Interviewer: The target is a putative ATP-dependent zinc protease domain-containing protein from Endozoicomonas.

Target sequence: MFKLISLTLLTSLLIIAPWSVNEAEATCNCSNDLVVFGTYETASLVNIESLPVATLIDTGATTTALDARNIKMYINRQGKRWVYYDFHHKPSGKMVSMHQPVSRVARIITHSGSPKERAVVRNTISIGKTKRFLEVSLIDRSNFPQQLLIGRNFLNRTALVNSGKSYLQSKEP

Starting minibinder: SNRSKTFITEKGHSFPVNALPSGLIRIRLQVGDRRVDVAEVDPSVELTNEVFEDLYDRWKASQ

Predicted starting complex, target first:
């Protein structure tokens, strides 16, 4: 005579409810007029004889920066600030002695902790078909292959950056 | 030569300048990739923002 052990099988069906995981998707509100730069481009220094310059595209920089030497600011007789500086074009060895108005003076804390003044000028810079007249900080970049660093003051409302590419808008030098 | 000079005005107009064998200073205007001769002056002439802007205005009126 059979003793049925009623094994109440746990029908704990793991109810895997089908749920749609609605992650918030990031959407691009990109303008159709934005260009795409790579990490490296070649720019033209339009105000400096249209010399082609090796260029780093830097979304982390607020202000565009140009390699400069012998930077000498002065106040003219009208009380306006002007600057002399040299641009040494590394590929050609050409030296261009520049003389132009100062747009503003930035105060920078140095490694010594003493503030230094940095001249900011306005220059016209082009990359491919994109041309901008903008603020350019003058700094010694002699230790870098790229004599120009493009900051957000060029890139904003103008360009997207594909950090995995280079020379999307210009030819490699 | 490997050395040149450029003056940029308050309005952003760019003027390459060079000395000539005559002793005059040649002034050019940068127009895109071109340089256009706009004056030759005695070195005693003070080259101010106003002088360069007058040269620009004369060139522009001729266009």
């Amino acid at each position: 005579m059979f003793k049925l052990i009623s094994l109440t099988l746990l029908t704990s069906l793991l109810i895997i409810a089908p749920w749609s995981v609605n992650e918030a998707e990031a959407t691009c509100n990109c303008s159709n007029d934005l260009v795409v730069f790579g990490t490296y481009e070649t720019a033209s220094l339009v105000n400096i004889e249209s010399l082609p310059v090796a260029t780093l595209i830097d979304t982390g920089a607020t202000t565009t920066a140009l390699d400069a030497r012998n930077i000498k600011m002065y106040i003219n007789r009208q009380g306006k600030r002007w600057v002399y500086y040299d641009f040494h074009h590394k590929p050609s060895g050409k030296m261009v002695s520049m003389h132009q108005p100062v747009s503003r003076v930035a105060r920078i804390i140095t490694h010594s902790g003493s503030p230094k003044e940095r001249a900011v000028v306005r220059n016209t810079i082009s990359i491919g078909k994109t041309k901008r007249f903008l603020e350019v900080s003058l700094i010694d970049r002699s230790n870098f292959p790229q004599q120009l660093l493009i900051g957000r003051n060029f890139l904003n409302r103008t360009a997207l950056v594909n950090s995995g590419k280079s020379y999307l808008q210009s030819k490699e030098p | 030569s490997n050395r040149s000079k450029t003056f940029i005005t308050e309005k952003g107009h760019s003027f390459p300048v060079n000395a000539l064998p005559s002793g005059l200073i040649r002034i050019r205007l940068q127009v895109g990739d071109r340089r256009v001769d706009v004056a030759e002056v005695d070195p005693s002439v003070e080259l101010t923002n106003e002088v360069f802007e007058d040269l620009y205005d004369r060139w522009k009126a001729s266009q």

Designer: Every structure and every shift in binding here is computed, not measured.

Interviewer: Binder Lys5 grazes target Ser97, and binder Glu46 forms a salt bridge with target Arg77. Does K5L/E46D outperform the starting design?

Designer: No, they are predicted to perform alike, so the starting design stays. Leu5 rests against Ser97, while Asp46 loses the bridge. The effects may cancel, or both may be small.

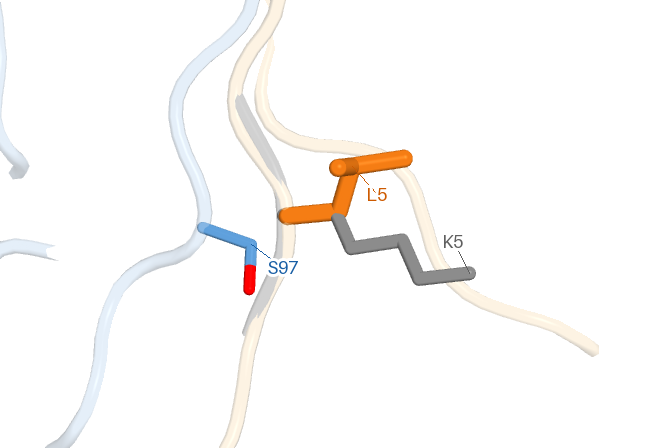
K5L beside target Ser97, with the old side chain gray, the new one orange and the target blue. Only one of the repeated predictions is pictured each time, with dashes for its possible hydrogen bonds; the text goes by what most predictions agree on, which may be fewer bonds.

Interviewer: Binder Asp33 hydrogen-bonds to target Ser50, and binder Glu50 brushes target Gln78. Would you expect D33N/E50D to destabilise the complex?

Designer: No, predicted stability stays about the same, and neither change is kept. Asn33 only skims target Ser44 and Ser50, and Asp50 has no lasting contact. Binder Gln30 now bonds to Ser50, perhaps compensating.

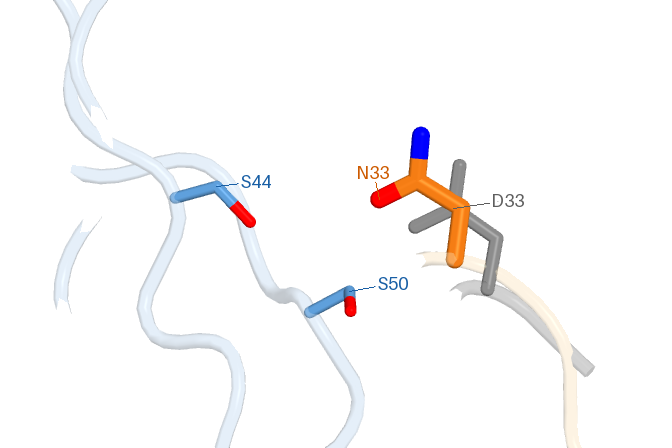
D33N with target Ser44 and Ser50.

Interviewer: Binder Ile8, in the first strand, lies against target Asn47, Met98 and Gln100, while binder Gly32's backbone bonds to target Ser50. Does I8F/G32N cost us anything?

Designer: Yes, predicted binding falls. Phe8 keeps the backbone bond to target His99 but loses Met98, and Asn32 loses the Ser50 bond. A flat ring may fit less well than branched isoleucine, though either change could be responsible.

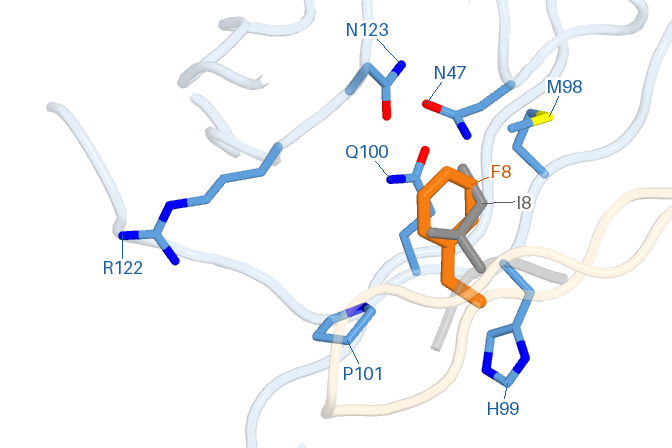
I8F among target residues including Asn47, Met98 and Gln100.

Interviewer: Binder Glu10, in a loop, forms a salt bridge with target Lys80 and touches Trp82 and Pro101. Is E10I worth it?

Designer: Probably not; binding is predicted to fall sharply. The binder has no reliable placement. Isoleucine cannot pair with lysine, and this loop position may prefer a polar side chain.

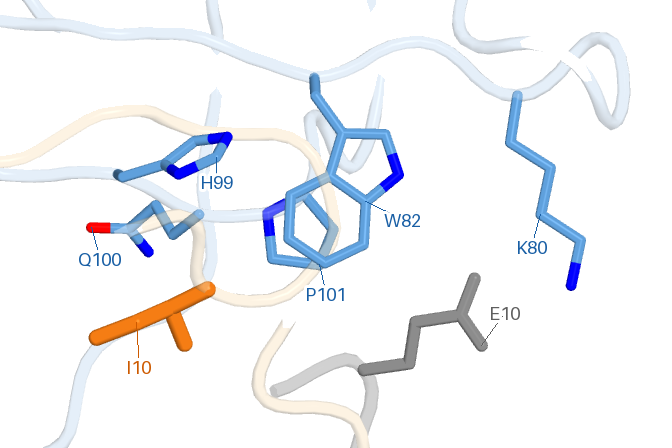
E10I laid onto the earlier pose, near target Lys80, Trp82 and Pro101.

Interviewer: Binder Ser14, in the second strand, touches target Asn47 and bonds to its backbone. Should I prioritize S14P?

Designer: No particular reason; predicted binding is essentially unchanged. Pro14 still meets Asn47 without the hydrogen bond, suggesting that bond is dispensable.

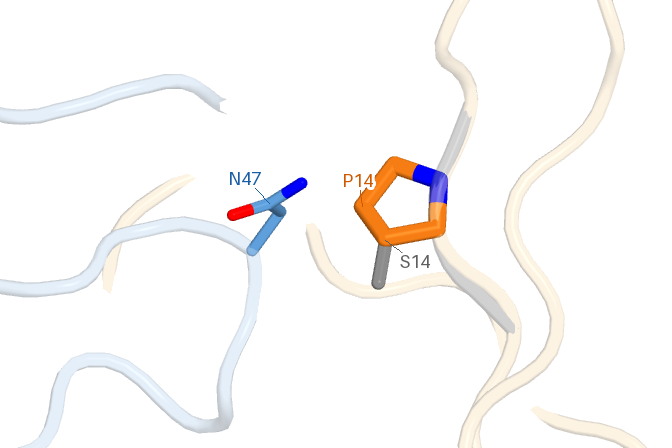
S14P beside target Asn47.

Interviewer: Binder Arg35, in the fourth strand, pairs with target Glu49 but sits near the target's positive Lys94. Would R35V disrupt binding?

Designer: No, modelled binding looks undisturbed. Val35 makes no persistent contact, so losing an attraction and a repulsion together may even out.

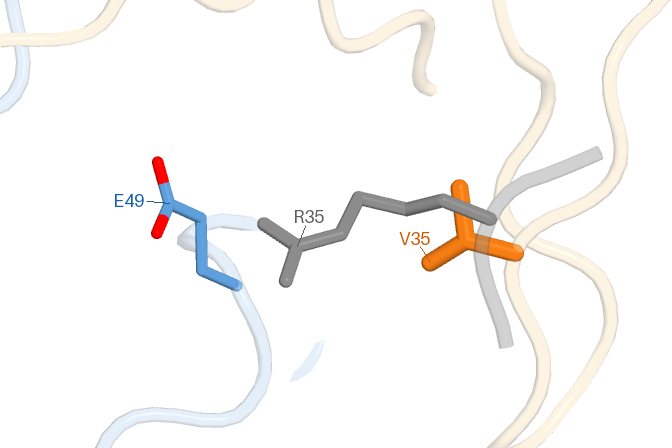
R35V beside target Glu49.

Interviewer: Binder Asn2 pairs backbones with target Met95, and binder Phe7 lies against target Trp82 and His99. Does N2D/F7E/R35K, which also alters the partner of Glu49, outperform the starting design?

Designer: No, it is predicted to underperform badly, with no convincing bound arrangement. Replacing a ring with a charge beside Trp82 is a plausible cause, but it isn't isolated.

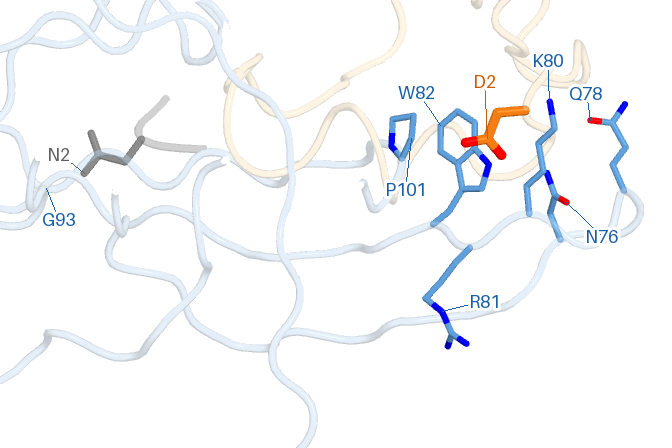
N2D laid onto the earlier pose, with target residues including Lys80, Trp82 and Gly93.

Interviewer: Binder Leu29, in the third strand, has no regular contact with the target. Would you expect L29M to destabilise the complex?

Designer: No, the complex is predicted to be stabilised, making this the best design so far. Met29 doesn't engage the target either, so contacts don't explain the gain.

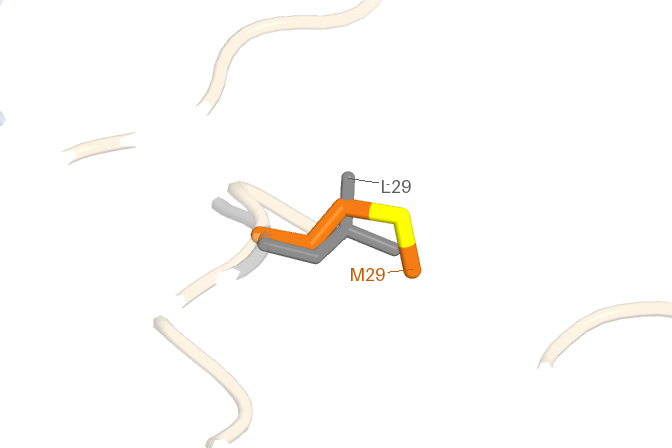
L29M, with no target residue close enough to draw.

Interviewer: Binder Gly12, in the second strand, brushes target Asn47 and Phe133, while binder Leu24 has no lasting target contact. Does adding G12Y/L24R cost us anything?

Designer: No, it gains predicted binding, and both changes carry forward. Tyr12 settles against target Arg122 and Phe133, while Arg24 stays uninvolved. Binder Glu10 loses target Pro101, and binder Ser14 trades its earlier Asn47 contacts for a different hydrogen bond to that residue. Giving position 12 a side chain may help by covering more surface, though Arg24 could contribute too.

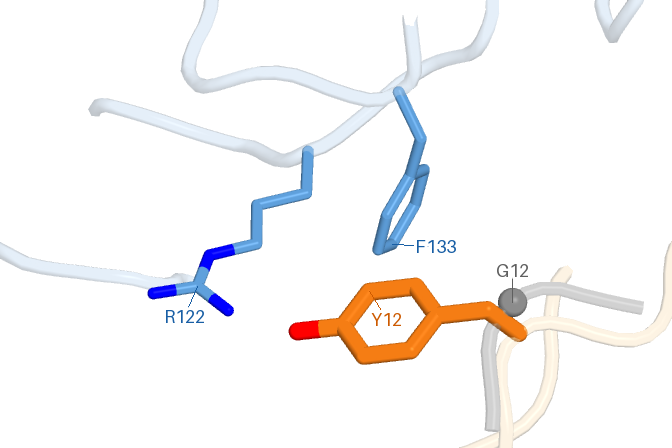
G12Y with target Arg122 and Phe133.

Interviewer: Binder Ser4 bonds to target Glu49 and pairs backbones with Met95 and Ser97. Binder Ser14 bonds to target Asn47, and binder Asn18 has no steady partner. Is S4T/S14T/N18S worth it?

Designer: Probably, yes. A gain is predicted, and this becomes the best design so far. Both threonines retain the hydrogen bonds, Thr14 adds packing against Asn47, and Ser18 remains unengaged. Threonine keeps a hydroxyl, adds a methyl and suits strands, which may explain the joint gain.

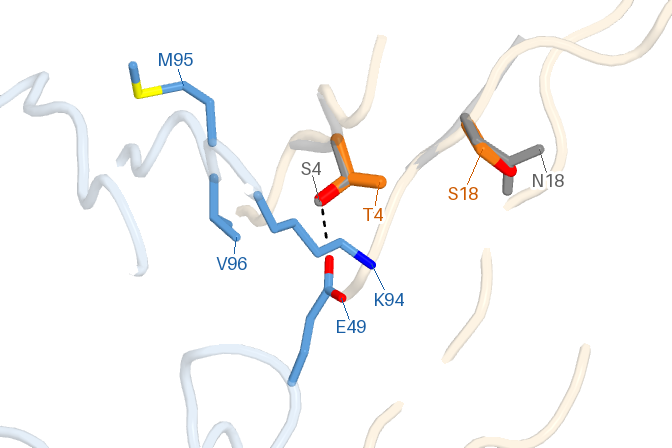
S4T and N18S, with target Glu49, Lys94, Met95 and Val96.

Interviewer: Binder Thr6 pairs backbones with target Ser97 and His99 and leans on Met98. Should I prioritize T6D?

Designer: No, deprioritize it; predicted binding falls steeply, leaving no dependable pose. Aspartate is a poor strand former and would put charge beside nonpolar Met98, probably upsetting the pairing.

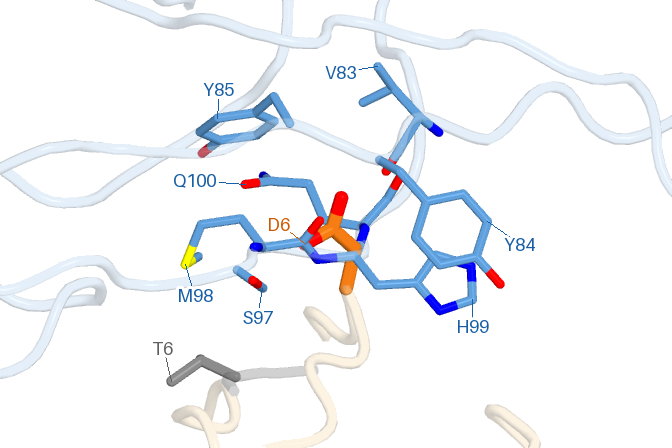
T6D laid onto the earlier pose, near target Ser97, Met98 and His99.

Interviewer: Take that same Thr6, Tyr12 against target Arg122 and Phe133, and binder Arg35, now touching target Glu49 and bonding to its backbone. Would T6I/Y12S/R35P disrupt binding?

Designer: Yes, severe disruption is predicted, and the binder cannot be placed reliably. Isoleucine removes a hydroxyl, serine removes a ring, and proline can break a strand. Any of these might contribute.

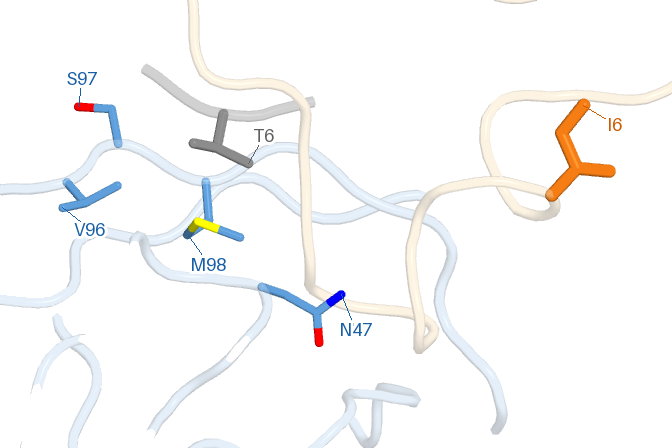
T6I laid onto the earlier pose, near target Asn47, Val96, Ser97 and Met98.

Interviewer: In the binder's first strand, Arg3 touches target Met95, Phe7 meets Trp82 and His99, and Ile8 meets Asn47, Met98 and Gln100. Does R3K/F7Y/I8T outperform the best design so far?

Designer: No, it underperforms in the prediction. Lys3 keeps Met95, but Tyr7 loses Trp82, and Thr8 gives up Asn47 and Met98 while reaching target Pro101. Binder Thr14 loses its Asn47 bond, and binder Asn49 leaves Trp82. Poorer nonpolar packing seems a likely reason.

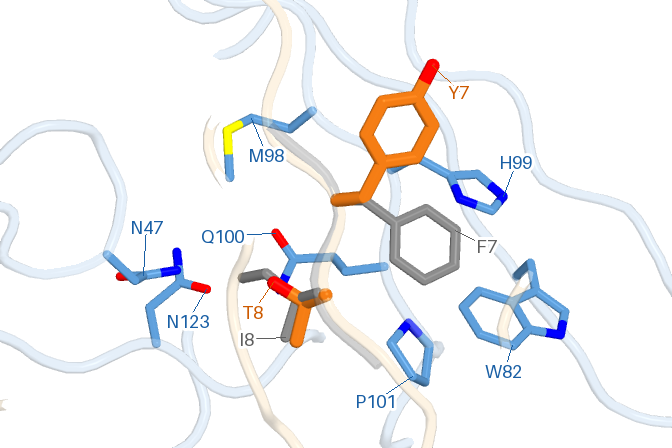
I8T and F7Y among target residues including Asn47, Trp82 and Met98.

Interviewer: Binder Tyr12 still rests on target Arg122 and Phe133. Would you expect Y12N to destabilise the complex?

Designer: No, predicted stability is about the same, and tyrosine stays. Asn12 retains only Phe133, and binder Arg35 stops packing against target Glu49. Apparently neither the ring nor its Arg122 contact is essential.

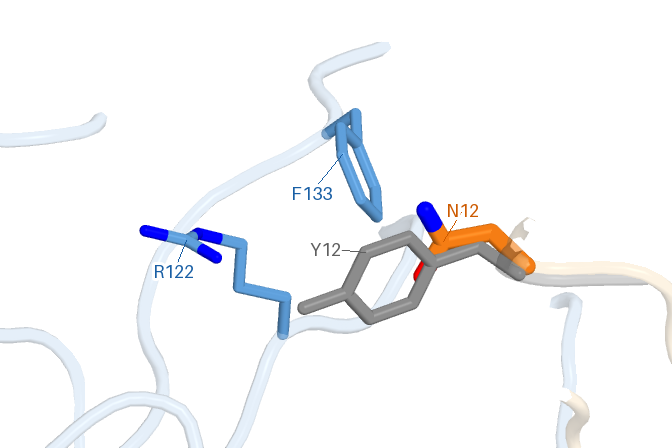
Y12N with target Arg122 and Phe133.

Interviewer: Binder Phe7 and Asn49, the latter in the helix, both touch target Trp82, and binder Asp33 now forms a salt bridge with target Lys131. Does F7T/D33Y/N49F cost us anything?

Designer: Yes, a large loss of binding is predicted, with no trustworthy pose. Shrinking one neighbour of Trp82 while enlarging another may spoil the fit, and tyrosine cannot supply the salt bridge.

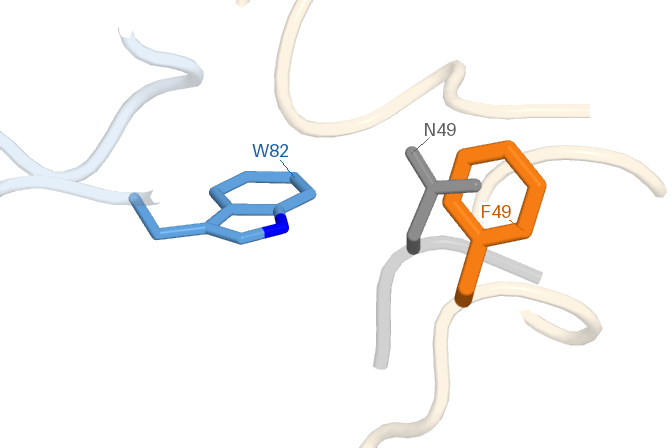
N49F laid onto the earlier pose, beside target Trp82.

Interviewer: Binder Thr9 grazes target Trp82 and Pro101, binder Glu10 now just touches Trp82, and binder Arg35 holds target Glu49. Is T9I/E10L/R35Q worth it?

Designer: Probably not; binding is predicted to drop heavily, and no clear pose emerges. The causes can't be separated, but it echoes E10I. Since the Lys80 bridge is already absent, losing polarity at position 10 may matter more than losing that particular pairing.

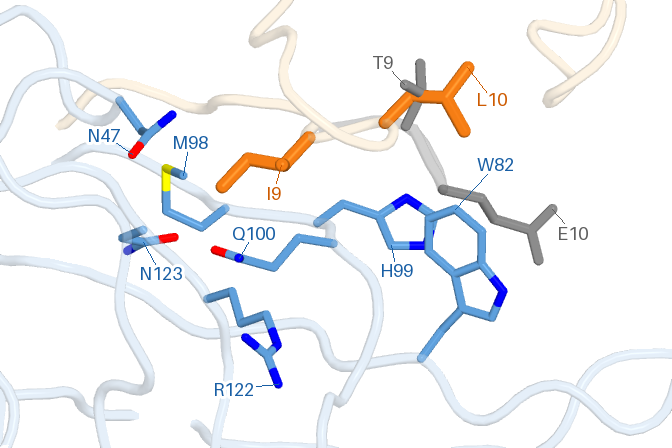
T9I and E10L laid onto the earlier pose, with target residues including Trp82, His99 and Gln100.

Interviewer: Which design comes out best overall?

Designer: The one carrying S4T/G12Y/S14T/N18S/L24R/L29M, predicted to bind far better than the start, with a confidently modelled interface.

Its sequence: SNRTKTFITEKYHTFPVSALPSGRIRIRMQVGDRRVDVAEVDPSVELTNEVFEDLYDRWKASQ

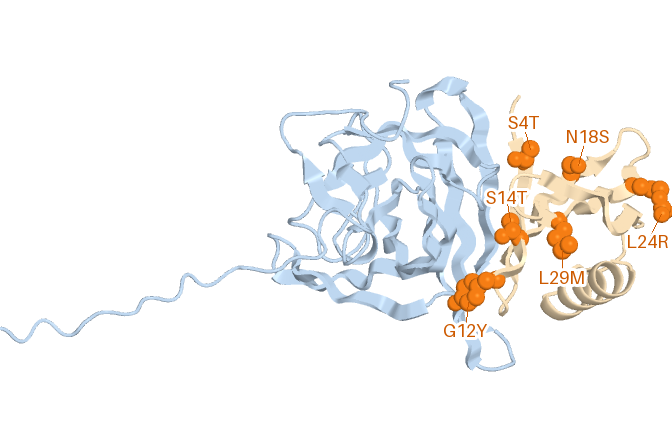
The final complex, with the target pale blue, the binder pale orange and side chains that differ from the start as orange spheres.

Interviewer: So what does this target want from a binder?

Designer: The predictions favor a strand whose backbone, from binder positions 2 to 8, pairs with target Met95, Ser97 and His99. Along it, they favor threonine at 6 and branched, nonpolar isoleucine at 8 against target Met98, with phenylalanine at 7 against target Trp82 and His99. Glutamate at 10 is worth retaining too.

Around that core, they favor small hydroxyl-bearing threonines at binder positions 4 and 14, facing target Glu49 and Asn47, and a side chain at 12 that reaches target Phe133, although those gains come from grouped changes. Methionine at binder position 29 helps for reasons the contacts don't reveal, while 35 tolerates valine in the starting design.

The predictions argue against aspartate at 6 and a greasy residue at 10. Less certainly, they also argue against replacing Phe7 or Ile8, or otherwise disturbing the packing around target Trp82.